Engineer: The target is ribosome-binding factor A from a Saprospiraceae bacterium.

Target sequence: MESKRQKQTAEVIRRHFGNVLLDQGSYIYGEAFVTITKVQVTPDISLAKIYLSVFNTNDKEGVVEKIRENVSSLKRNLGHRIRKHVRRIPQISFYNDDTLDEMYRLNQLFDKLYDQDQMGQEE

Starting minibinder sequence: SEKEELISLFKDIIEKLDKKKELTSNQKIVKKASKELVKAVKENEDIDYEAIMNIIEFFQVVVNQ

Backbone model:
């Protein structure tokens, strides 16, 4: 169970890192679109684990790896945004959240079955 | 229910984007993803409510840009 401090820090990181990705993301991963499904902060607030959901690409792990390769720049931007909200900026690590990938996979299966039975696709 | 709340929020995002004359690249992706997530939430028994609410909050930021 997370402490109040862990939850507050995780929420601050989640909101502000989302804006970092909106600002810097296209320079790192182009046309892919990246969101944050959760942030988990260790009890001592030394590490934030950032779980990412990646849209608009077939190479989700490649996008996550590009984000990892840019961690120093991303952490610097995050630090500028959150320094007045936290005592120190934790180290950050990134993970692909595949929970939504499974949900999308089921929807794609239904869409394939529909396309086999119908002429066209509709939005 | 939690599912009905999530579905309603995604539909609101879609409706707001439908009313815009032009969409940004991110807004086009958000609209497509919102439609897919409505189906996914309807069709899955177990959903991570907090994760999807976090996605919705971020989508709402993109809608308002």
């Amino acid at each position: 169970m997370e402490s109040k401090r862990q939850k507050q820090t995780a929420e601050v990181i989640r909101r502000h890192f989302g804006n970092v990705l909106l600002d810097q993301g296209s320079y790192i991963y182009g046309e892919a679109f990246v969101t944050i499904t959760k942030v988990q902060v260790t009890p001592d607030i030394s590490l934030a684990k950032i779980y990412l959901s990646v849209f608009n690409t077939n190479d989700k792990e490649g996008v996550v790896e590009k984000i990892r390769e840019n961690v120093s720049s991303l952490k610097r931007n995050l630090g500028h945004r959150i320094r007045k909200h936290v005592r120190r900026i934790p180290q950050i690590s990134f993970y692909n959240d595949d929970t939504l990938d499974e949900m999308y996979r089921l929807n794609q299966l239904f869409d394939k079955l529909y396309d086999q039975d119908q002429m066209g696709q509709e939005e | 229910s939690e599912k009905e709340e999530l579905i309603s929020l995604f539909k609101d995002i879609i409706e707001k984007l439908d009313k815009k004359k032009e969409l940004t690249s991110n807004q086009k992706i958000v609209k497509k993803a919102s439609k897919e997530l409505v189906k996914a939430v309807k069709e899955n028994e177990d959903i991570d409510y907090e994760a999807i609410m976090n996605i919705i909050e971020f989508f709402q930021v993109v809608v308002n840009q």

Analyst: All structures and binding effects here come from computation rather than measurement.

Engineer: What does p.Glu50Lys do?

Analyst: Glu50, in the binder's third helix, only grazes target Thr37. The mutation is predicted to be neutral. Lysine is just as peripheral, which probably explains why reversing the charge matters so little. The starting design remains the incumbent.

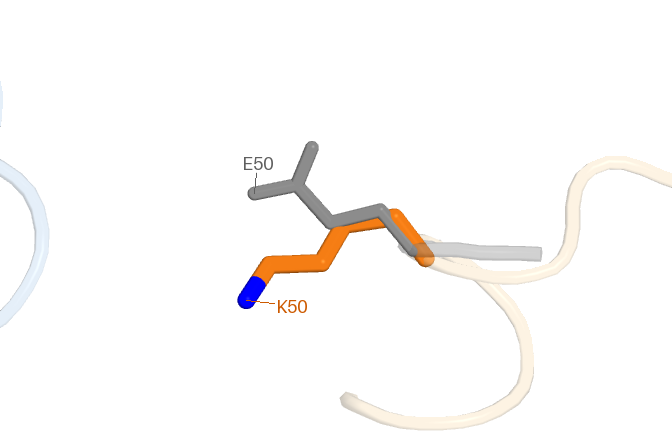
p.Glu50Lys, with no target residue near enough to draw; close-ups show the old side chain in gray, the new in orange and target residues in blue. Only one of the repeated predictions is pictured each time, with dashes for its possible hydrogen bonds; only those that persist from model to model count as bonds in the text.

Engineer: What about p.Ala40Leu, p.Glu43Arg and p.Ala51Lys together?

Analyst: In the binder's second helix, Ala40 rests on target Met103, while Glu43 skims target Asn107 and Phe110. Ala51, in the third, meets target Thr37. This variant is predicted to bind better and becomes the incumbent. Leu40 keeps the Met103 contact, and Arg43 lies against Phe110 and forms a salt bridge with target Asp111. Lys51 adds a salt bridge to target Asp97 and a hydrogen bond to target Thr99. Pairing two target acids with positive charges plausibly helps, though the mutations share the credit.

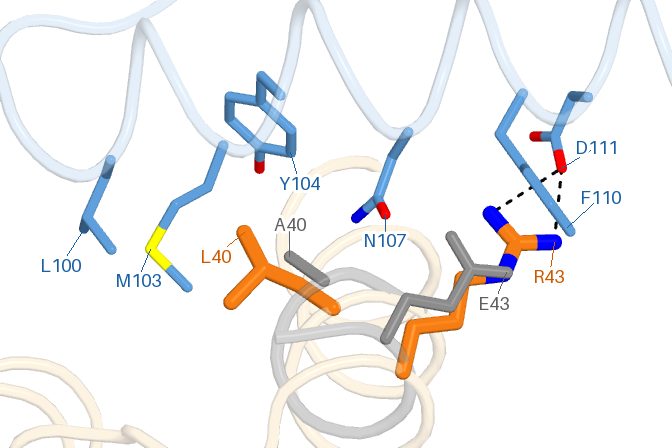
p.Ala40Leu and p.Glu43Arg beside target Met103, Asn107, Phe110 and Asp111.

Engineer: And p.Glu36Ala, p.Lys51Asn and p.Ile52Val?

Analyst: Binder Glu36 leans on target Tyr104, near the like-charged Asp111. Lys51 engages target Thr37, Asp97 and Thr99, and Ile52 brushes target Leu100. The modelled interface deteriorates, so the incumbent stays. Ala36 gives up Tyr104, though its backbone hydrogen-bonds to target Asn107. Asn51 retains only Thr37, and Val52 has no stable contact. Any of these losses could contribute.

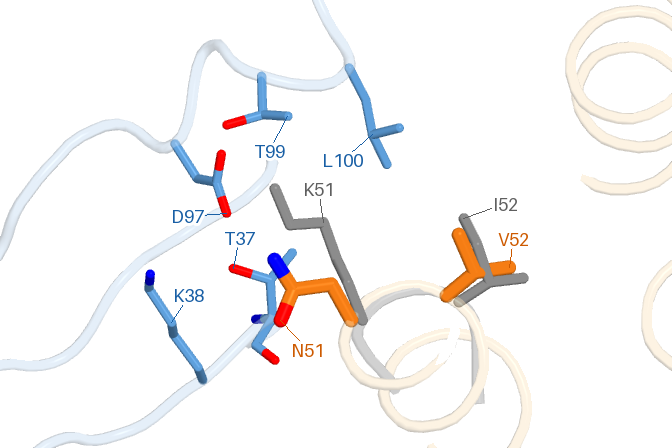
p.Lys51Asn and p.Ile52Val near target Thr37, Asp97, Thr99 and Leu100.

Engineer: What happens with p.Lys51Asn alone?

Analyst: It replaces the lysine that touches target Thr37 and bonds to Asp97 and Thr99. This is expected to hurt, and Lys51 is retained. Asparagine still meets Thr37 but loses both polar links, presumably because it is shorter and uncharged.

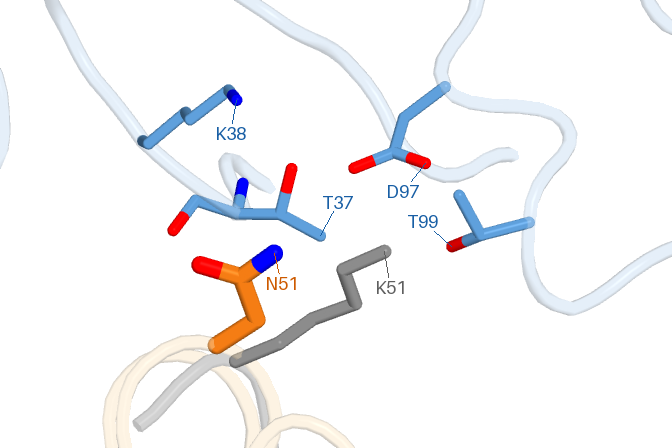
p.Lys51Asn with target Thr37, Lys38, Asp97 and Thr99.

Engineer: How does p.Glu57Asp fare?

Analyst: Glu57, in the binder's third helix, forms salt bridges with target Arg14 and Arg15, close to the negative Glu11. Predicted binding is essentially unchanged, and the incumbent stands. Aspartate keeps both bridges and the same unfavorable neighbor, suggesting that either acid has enough reach.

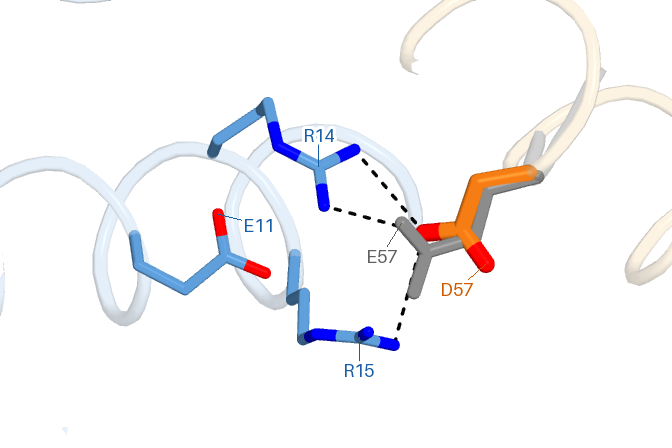
p.Glu57Asp among target Glu11, Arg14 and Arg15.

Engineer: What of p.Lys39Arg, p.Leu40Tyr and p.Gln65Arg?

Analyst: Binder Lys39 pairs with target Asp111, Leu40 sits on target Met103, and the terminal Gln65 hardly reaches target Leu22. The combination is predicted to be neutral and is not adopted. Arg39 keeps its salt bridge and adds target Asn107, while Tyr40 stays on Met103. Arg65 contacts Leu22 and pairs with target Asp23. The contacts don't explain why these additions bring no net gain.

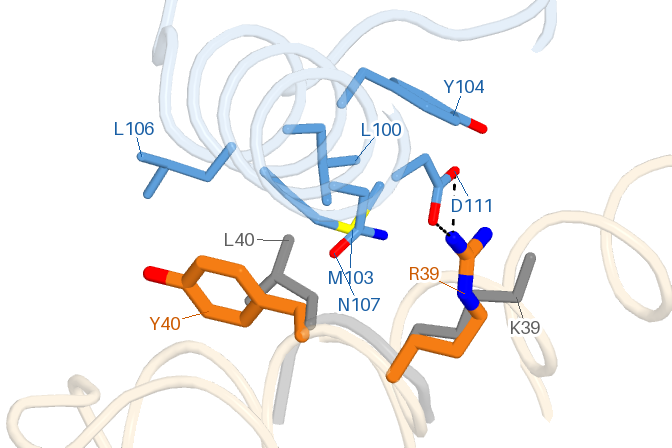
p.Leu40Tyr and p.Lys39Arg near target Met103, Tyr104, Asn107 and Asp111.

Engineer: Suppose we combine p.Val30Phe, p.Arg43Thr and p.Asn54Gln.

Analyst: Binder Val30 lies against target Phe33, and Arg43 engages target Phe110 and Asp111. Asn54 touches target Arg14 and hydrogen-bonds to the backbone of target Thr37. The variant is predicted to bind far worse, leaving the incumbent in place. It has no reliable modelled position on the target, so new contacts cannot be described. Crowding at Phe33 or the loss of polar links could be responsible, but that is conjecture.

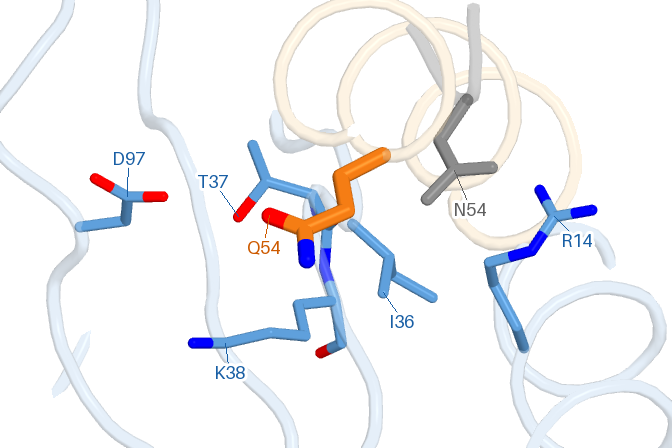
p.Asn54Gln, with the variant laid onto the earlier design's pose, near target Arg14, Ile36 and Thr37.

Engineer: How about p.Glu36Thr, p.Ile55Glu and p.Glu57Gln?

Analyst: Glu36 contacts target Tyr104, binder Ile55 in the third helix rests on target Thr37, and Glu57 pairs with target Arg14 and Arg15. These mutations are expected to hurt badly and are dropped. Thr36 keeps Tyr104. Glu55 hydrogen-bonds to target Thr35 and Ser53 and touches Thr37 and Leu100, while Gln57 trades its salt bridges for a hydrogen bond to Arg14. Putting a charge beside a leucine may cost more than hydrogen bonds repay, and the lost bridges may compound that.

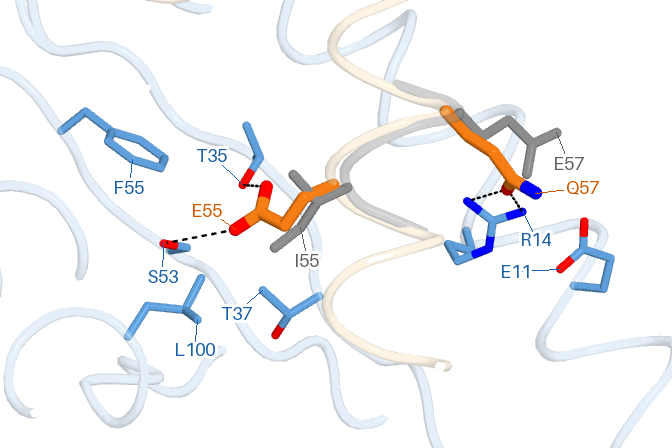
p.Ile55Glu and p.Glu57Gln with target Arg14, Thr35, Thr37, Ser53 and Leu100.

Engineer: What do p.Glu36Asp, p.Leu40Phe and p.Glu57Tyr give?

Analyst: The existing residues meet target Tyr104, Met103 and the Arg14–Arg15 pair, respectively. Together the mutations are predicted to be deleterious, so the incumbent holds. Asp36 keeps Tyr104 and gains a backbone hydrogen bond to target Asn107, and Phe40 stays on Met103. Tyr57 lies against Arg14 without any salt bridge, making the missing charge a plausible cause.

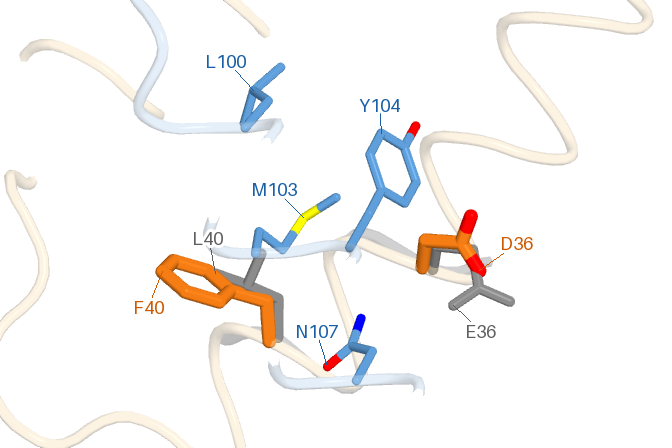
p.Leu40Phe and p.Glu36Asp beside target Met103, Tyr104 and Asn107.

Engineer: And p.Ile29Arg with p.Arg43Lys and p.Asn54Arg?

Analyst: Ile29, in the binder's second helix, contacts target Phe33 and Asn56. Arg43 engages target Phe110 and Asp111, and Asn54 meets target Arg14 and the Thr37 backbone. The modelled interface deteriorates sharply, and nothing is carried forward. Arg29 keeps Phe33 and adds hydrogen bonds at target Gly30 and Asn56. Lys43 holds Asp111 but shifts from Phe110 to Asn107. Arg54 loses the backbone bond and brings a positive charge near Arg14, which also loses its bridge to binder Glu57. That repulsion may account for part of the decline.

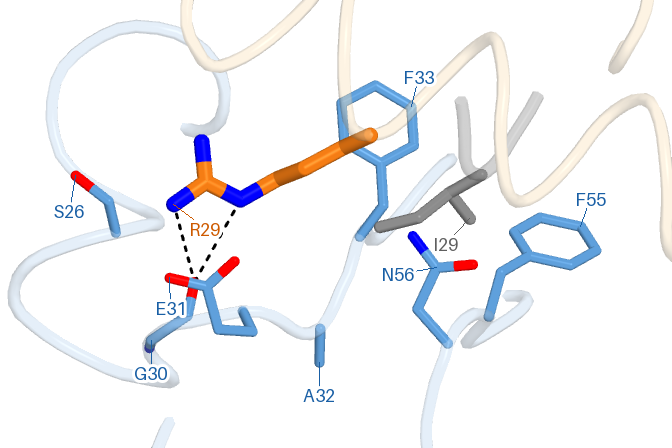
p.Ile29Arg near target Gly30, Glu31, Phe33 and Asn56.

Engineer: What follows from p.Leu37Thr, p.Glu57Met and p.Val62Asn?

Analyst: Binder Leu37 sits on target Leu100, Glu57 bridges to target Arg14 and Arg15, and binder Val62 covers target Leu22 and Phe33. Much worse binding is predicted, so the incumbent is kept. Thr37 in the binder now scarcely reaches Leu100, Met57 only skims Arg14, and Asn62 keeps Phe33 but loses Leu22. Thinner hydrophobic packing and the missing salt bridges probably both contribute.

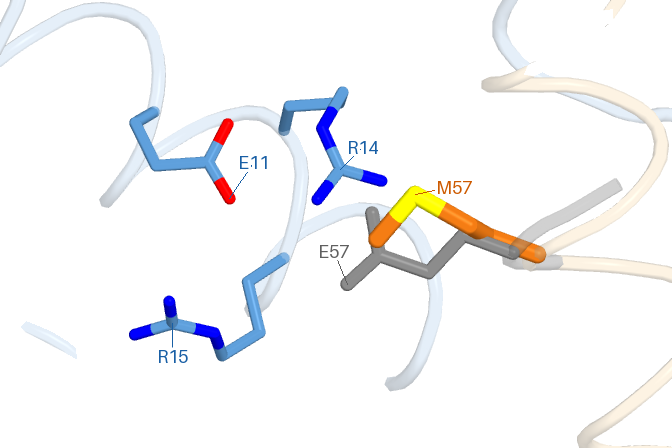
p.Glu57Met with target Glu11, Arg14 and Arg15.

Engineer: What does p.Phe58Gln do on its own?

Analyst: Phe58, in the binder's third helix, spreads across target Gly18, Leu22, Phe33 and Thr35. The mutation is predicted to be beneficial, making this variant the incumbent. Glutamine contacts target Thr35 and Ile36 and hydrogen-bonds to the Ile36 backbone. Nearby, binder Val61 gains target Leu22, and binder Phe59 gains target Phe55. An amide probably suits the strand's available backbone, and removing the ring may let neighbors settle closer.

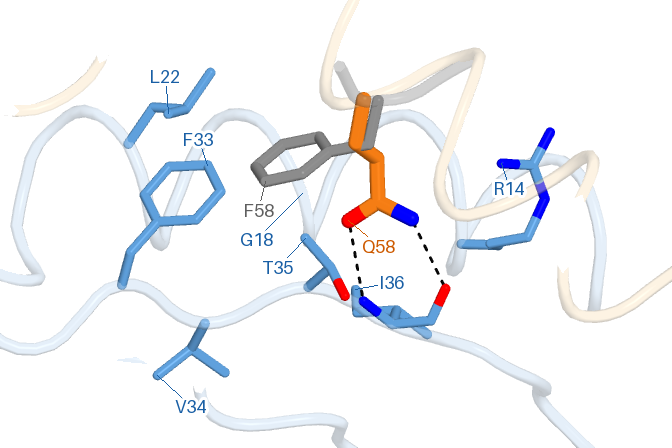
p.Phe58Gln among target Gly18, Leu22, Phe33, Thr35 and Ile36.

Engineer: How do p.Val30Pro, p.Ile52Leu and p.Gln58Tyr compare?

Analyst: Val30 touches target Phe33, Ile52 grazes target Leu100, and Gln58 bonds to the backbone of target Ile36. The set is predicted to be strongly deleterious and is discarded. Pro30 still meets Phe33, while Leu52 has no lasting contact. Tyr58 recovers the phenylalanine's contacts and bonds to the backbone of target Gly18, but the Ile36 bond disappears, as does binder Asn54's hydrogen bond to target Arg14. Proline may also distort the second helix, so the ring cannot take all the blame.

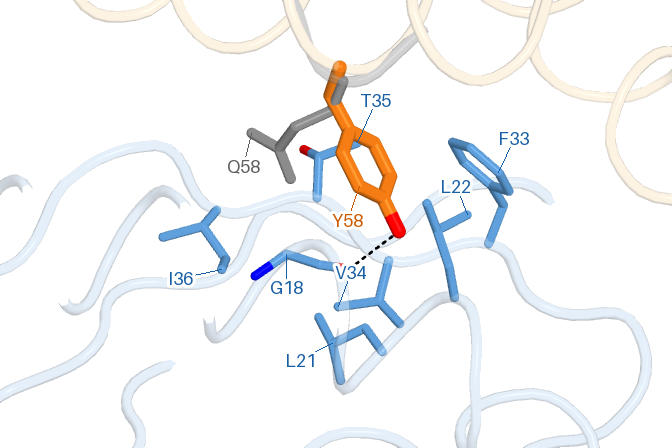
p.Gln58Tyr with target Gly18, Leu22, Phe33, Thr35 and Ile36.

Engineer: And p.Glu36Asp by itself?

Analyst: Glu36 rests on target Tyr104, with target Asp111 nearby. The change is expected neither to help nor to hurt, and Glu36 stays. Aspartate keeps Tyr104 and no longer lies near Asp111, suggesting that this repulsion is minor.

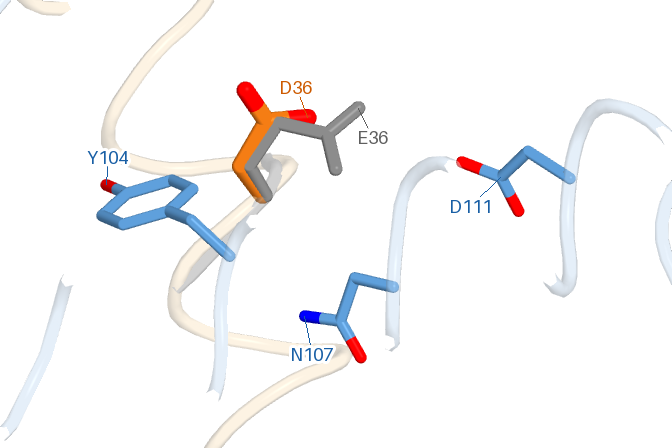
p.Glu36Asp beside target Tyr104, Asn107 and Asp111.

Engineer: What about p.Leu40Ser, p.Ile52Glu and p.Asn54Asp?

Analyst: Leu40 contacts target Leu100 and Met103, and Ile52 brushes Leu100. Asn54 hydrogen-bonds to target Arg14 and the Thr37 backbone. This variant is predicted to bind much worse than the incumbent, which remains. Ser40 retains only Met103, and Glu52 finds no stable partner. Asp54 gains a salt bridge to Arg14 but loses the backbone bond, perhaps because a carboxylate cannot donate one. Reduced hydrophobic cover may add to the cost.

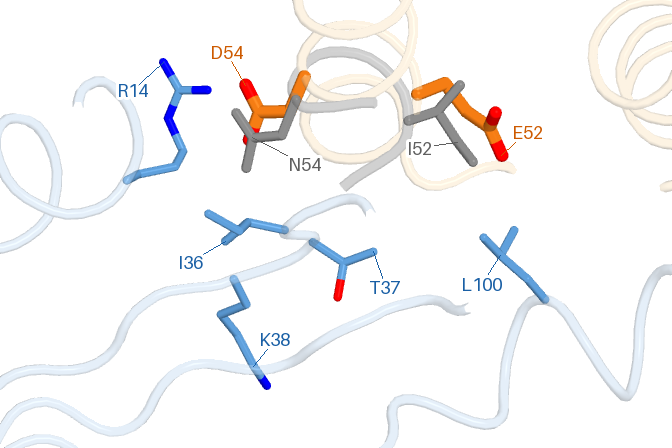
p.Asn54Asp and p.Ile52Glu near target Arg14, Thr37 and Leu100.

Engineer: What does p.Asn54Gln show alone?

Analyst: Asn54 links target Arg14 and the Thr37 backbone. Lengthening it is expected to hurt, so asparagine is kept. Glutamine preserves the Arg14 hydrogen bond but loses Thr37 entirely. The chemistry is the same, so the extra methylene probably misplaces the amide.

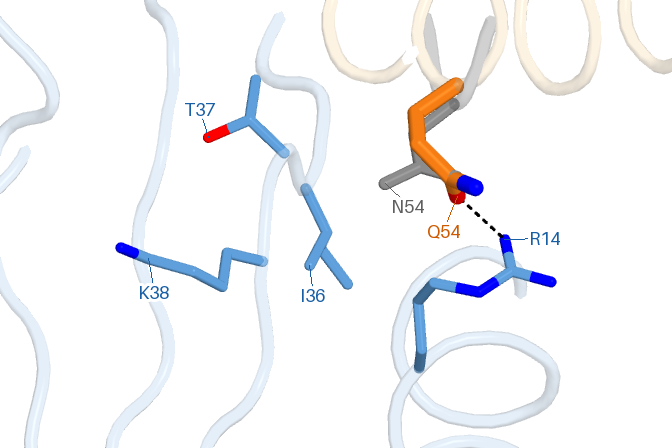
p.Asn54Gln with target Arg14, Ile36, Thr37 and Lys38.

Engineer: How do p.Leu40Ser, p.Lys51Asp and p.Ile52Gln turn out?

Analyst: Leu40 sits on target Leu100 and Met103, Lys51 bonds to target Asp97 and Thr99, and Ile52 just reaches Leu100. The modelled interface deteriorates, and the incumbent is unchanged. Ser40 loses Leu100 but hydrogen-bonds to target Asn107, while Gln52 only grazes Leu100 and Met103. Asp51 replaces the attraction to Asp97 with like charges, which fits the earlier predicted cost of removing lysine.

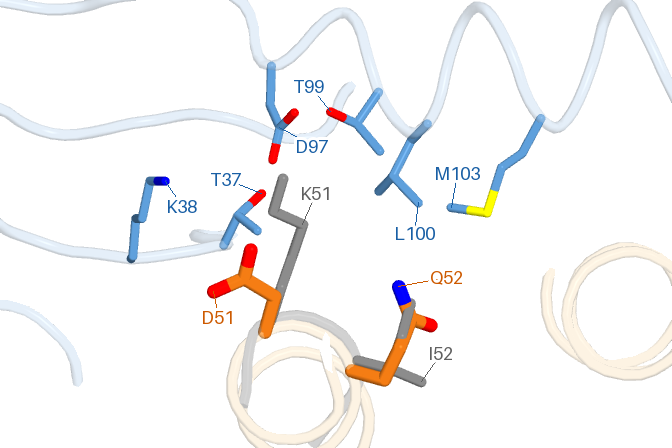
p.Lys51Asp and p.Ile52Gln near target Thr37, Asp97, Thr99, Leu100 and Met103.

Engineer: What of p.Lys31Leu, p.Asn44Leu and p.Val61Ile?

Analyst: Binder Lys31 has no stable target contact. Asn44, in the loop after the second helix, touches target Met103, and Val61 meets target Leu22. The modelled interface improves, and this variant becomes the incumbent. Leu44 spans Met103 and target Phe110, Ile61 keeps Leu22, and Leu31 remains uninvolved. Binder Glu36 gains a hydrogen bond to target Tyr104, although binder Lys39 loses its bridge to target Asp111. Fuller hydrophobic cover is a reasonable explanation, but no mutation is isolated.

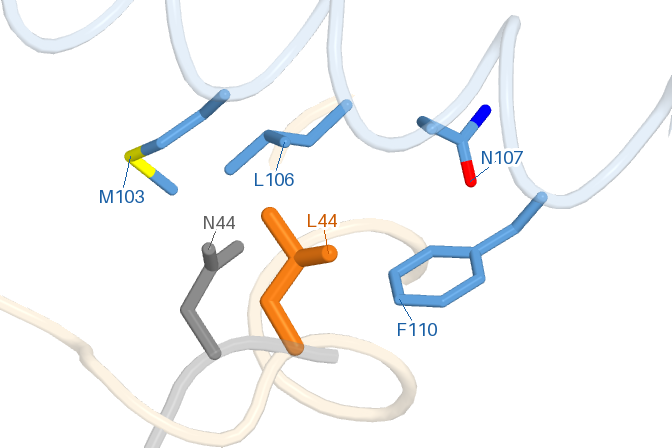
p.Asn44Leu beside target Met103, Leu106, Asn107 and Phe110.

Engineer: Which design is best overall?

Analyst: The one carrying p.Lys31Leu, p.Ala40Leu, p.Glu43Arg, p.Asn44Leu, p.Ala51Lys, p.Phe58Gln and p.Val61Ile. It is predicted to bind far better than the start, with a confidently modelled interface.

Final sequence: SEKEELISLFKDIIEKLDKKKELTSNQKIVLKASKELVKLVKRLEDIDYEKIMNIIEQFQIVVNQ

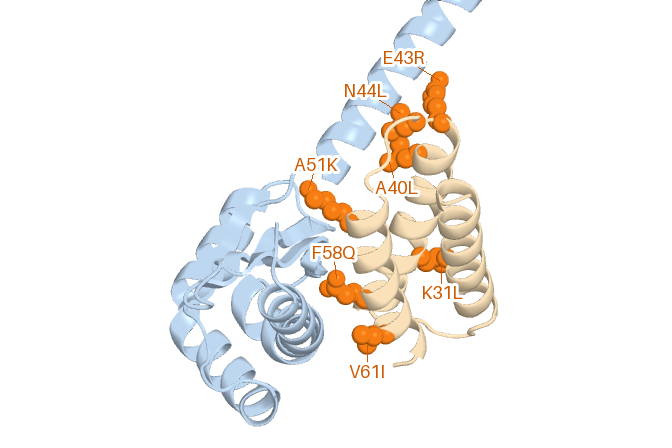
The whole final complex, with the target pale blue, the binder pale orange and side chains that differ from the start as orange spheres.

Engineer: What does this target want from a binder?

Analyst: The predictions favor hydrophobic cover on two patches. Binder Ile29, Val30, Ala33, Phe59, Ile61 and Val62 cover the one formed by target Leu22, Phe33 and Phe55. Binder Leu37, Leu40, Leu44, Ile52 and Ile55 cover the one around target Leu100, Met103 and Phe110. Support for these residues comes from contacts and combined mutations, so their individual importance is uncertain.

Single mutations give firmer predictions for the polar positions. Binder position 51 favors lysine, reaching target Asp97 and Thr99. Position 54 favors asparagine for the target's Thr37 backbone, and position 58 favors glutamine over phenylalanine for its Ile36 backbone. Either acid serves at binder position 36, and at 57, facing target Arg14. Arginine at binder position 43 appears to suit target Phe110 and Asp111.

The predictions discourage lengthening binder Asn54, removing the positive charge at 51 or restoring a ring at 58. Less directly, they argue against neutralizing position 57, placing like charges beside target Arg14 or Asp97, putting proline in the second helix, and making the hydrophobic contacts polar.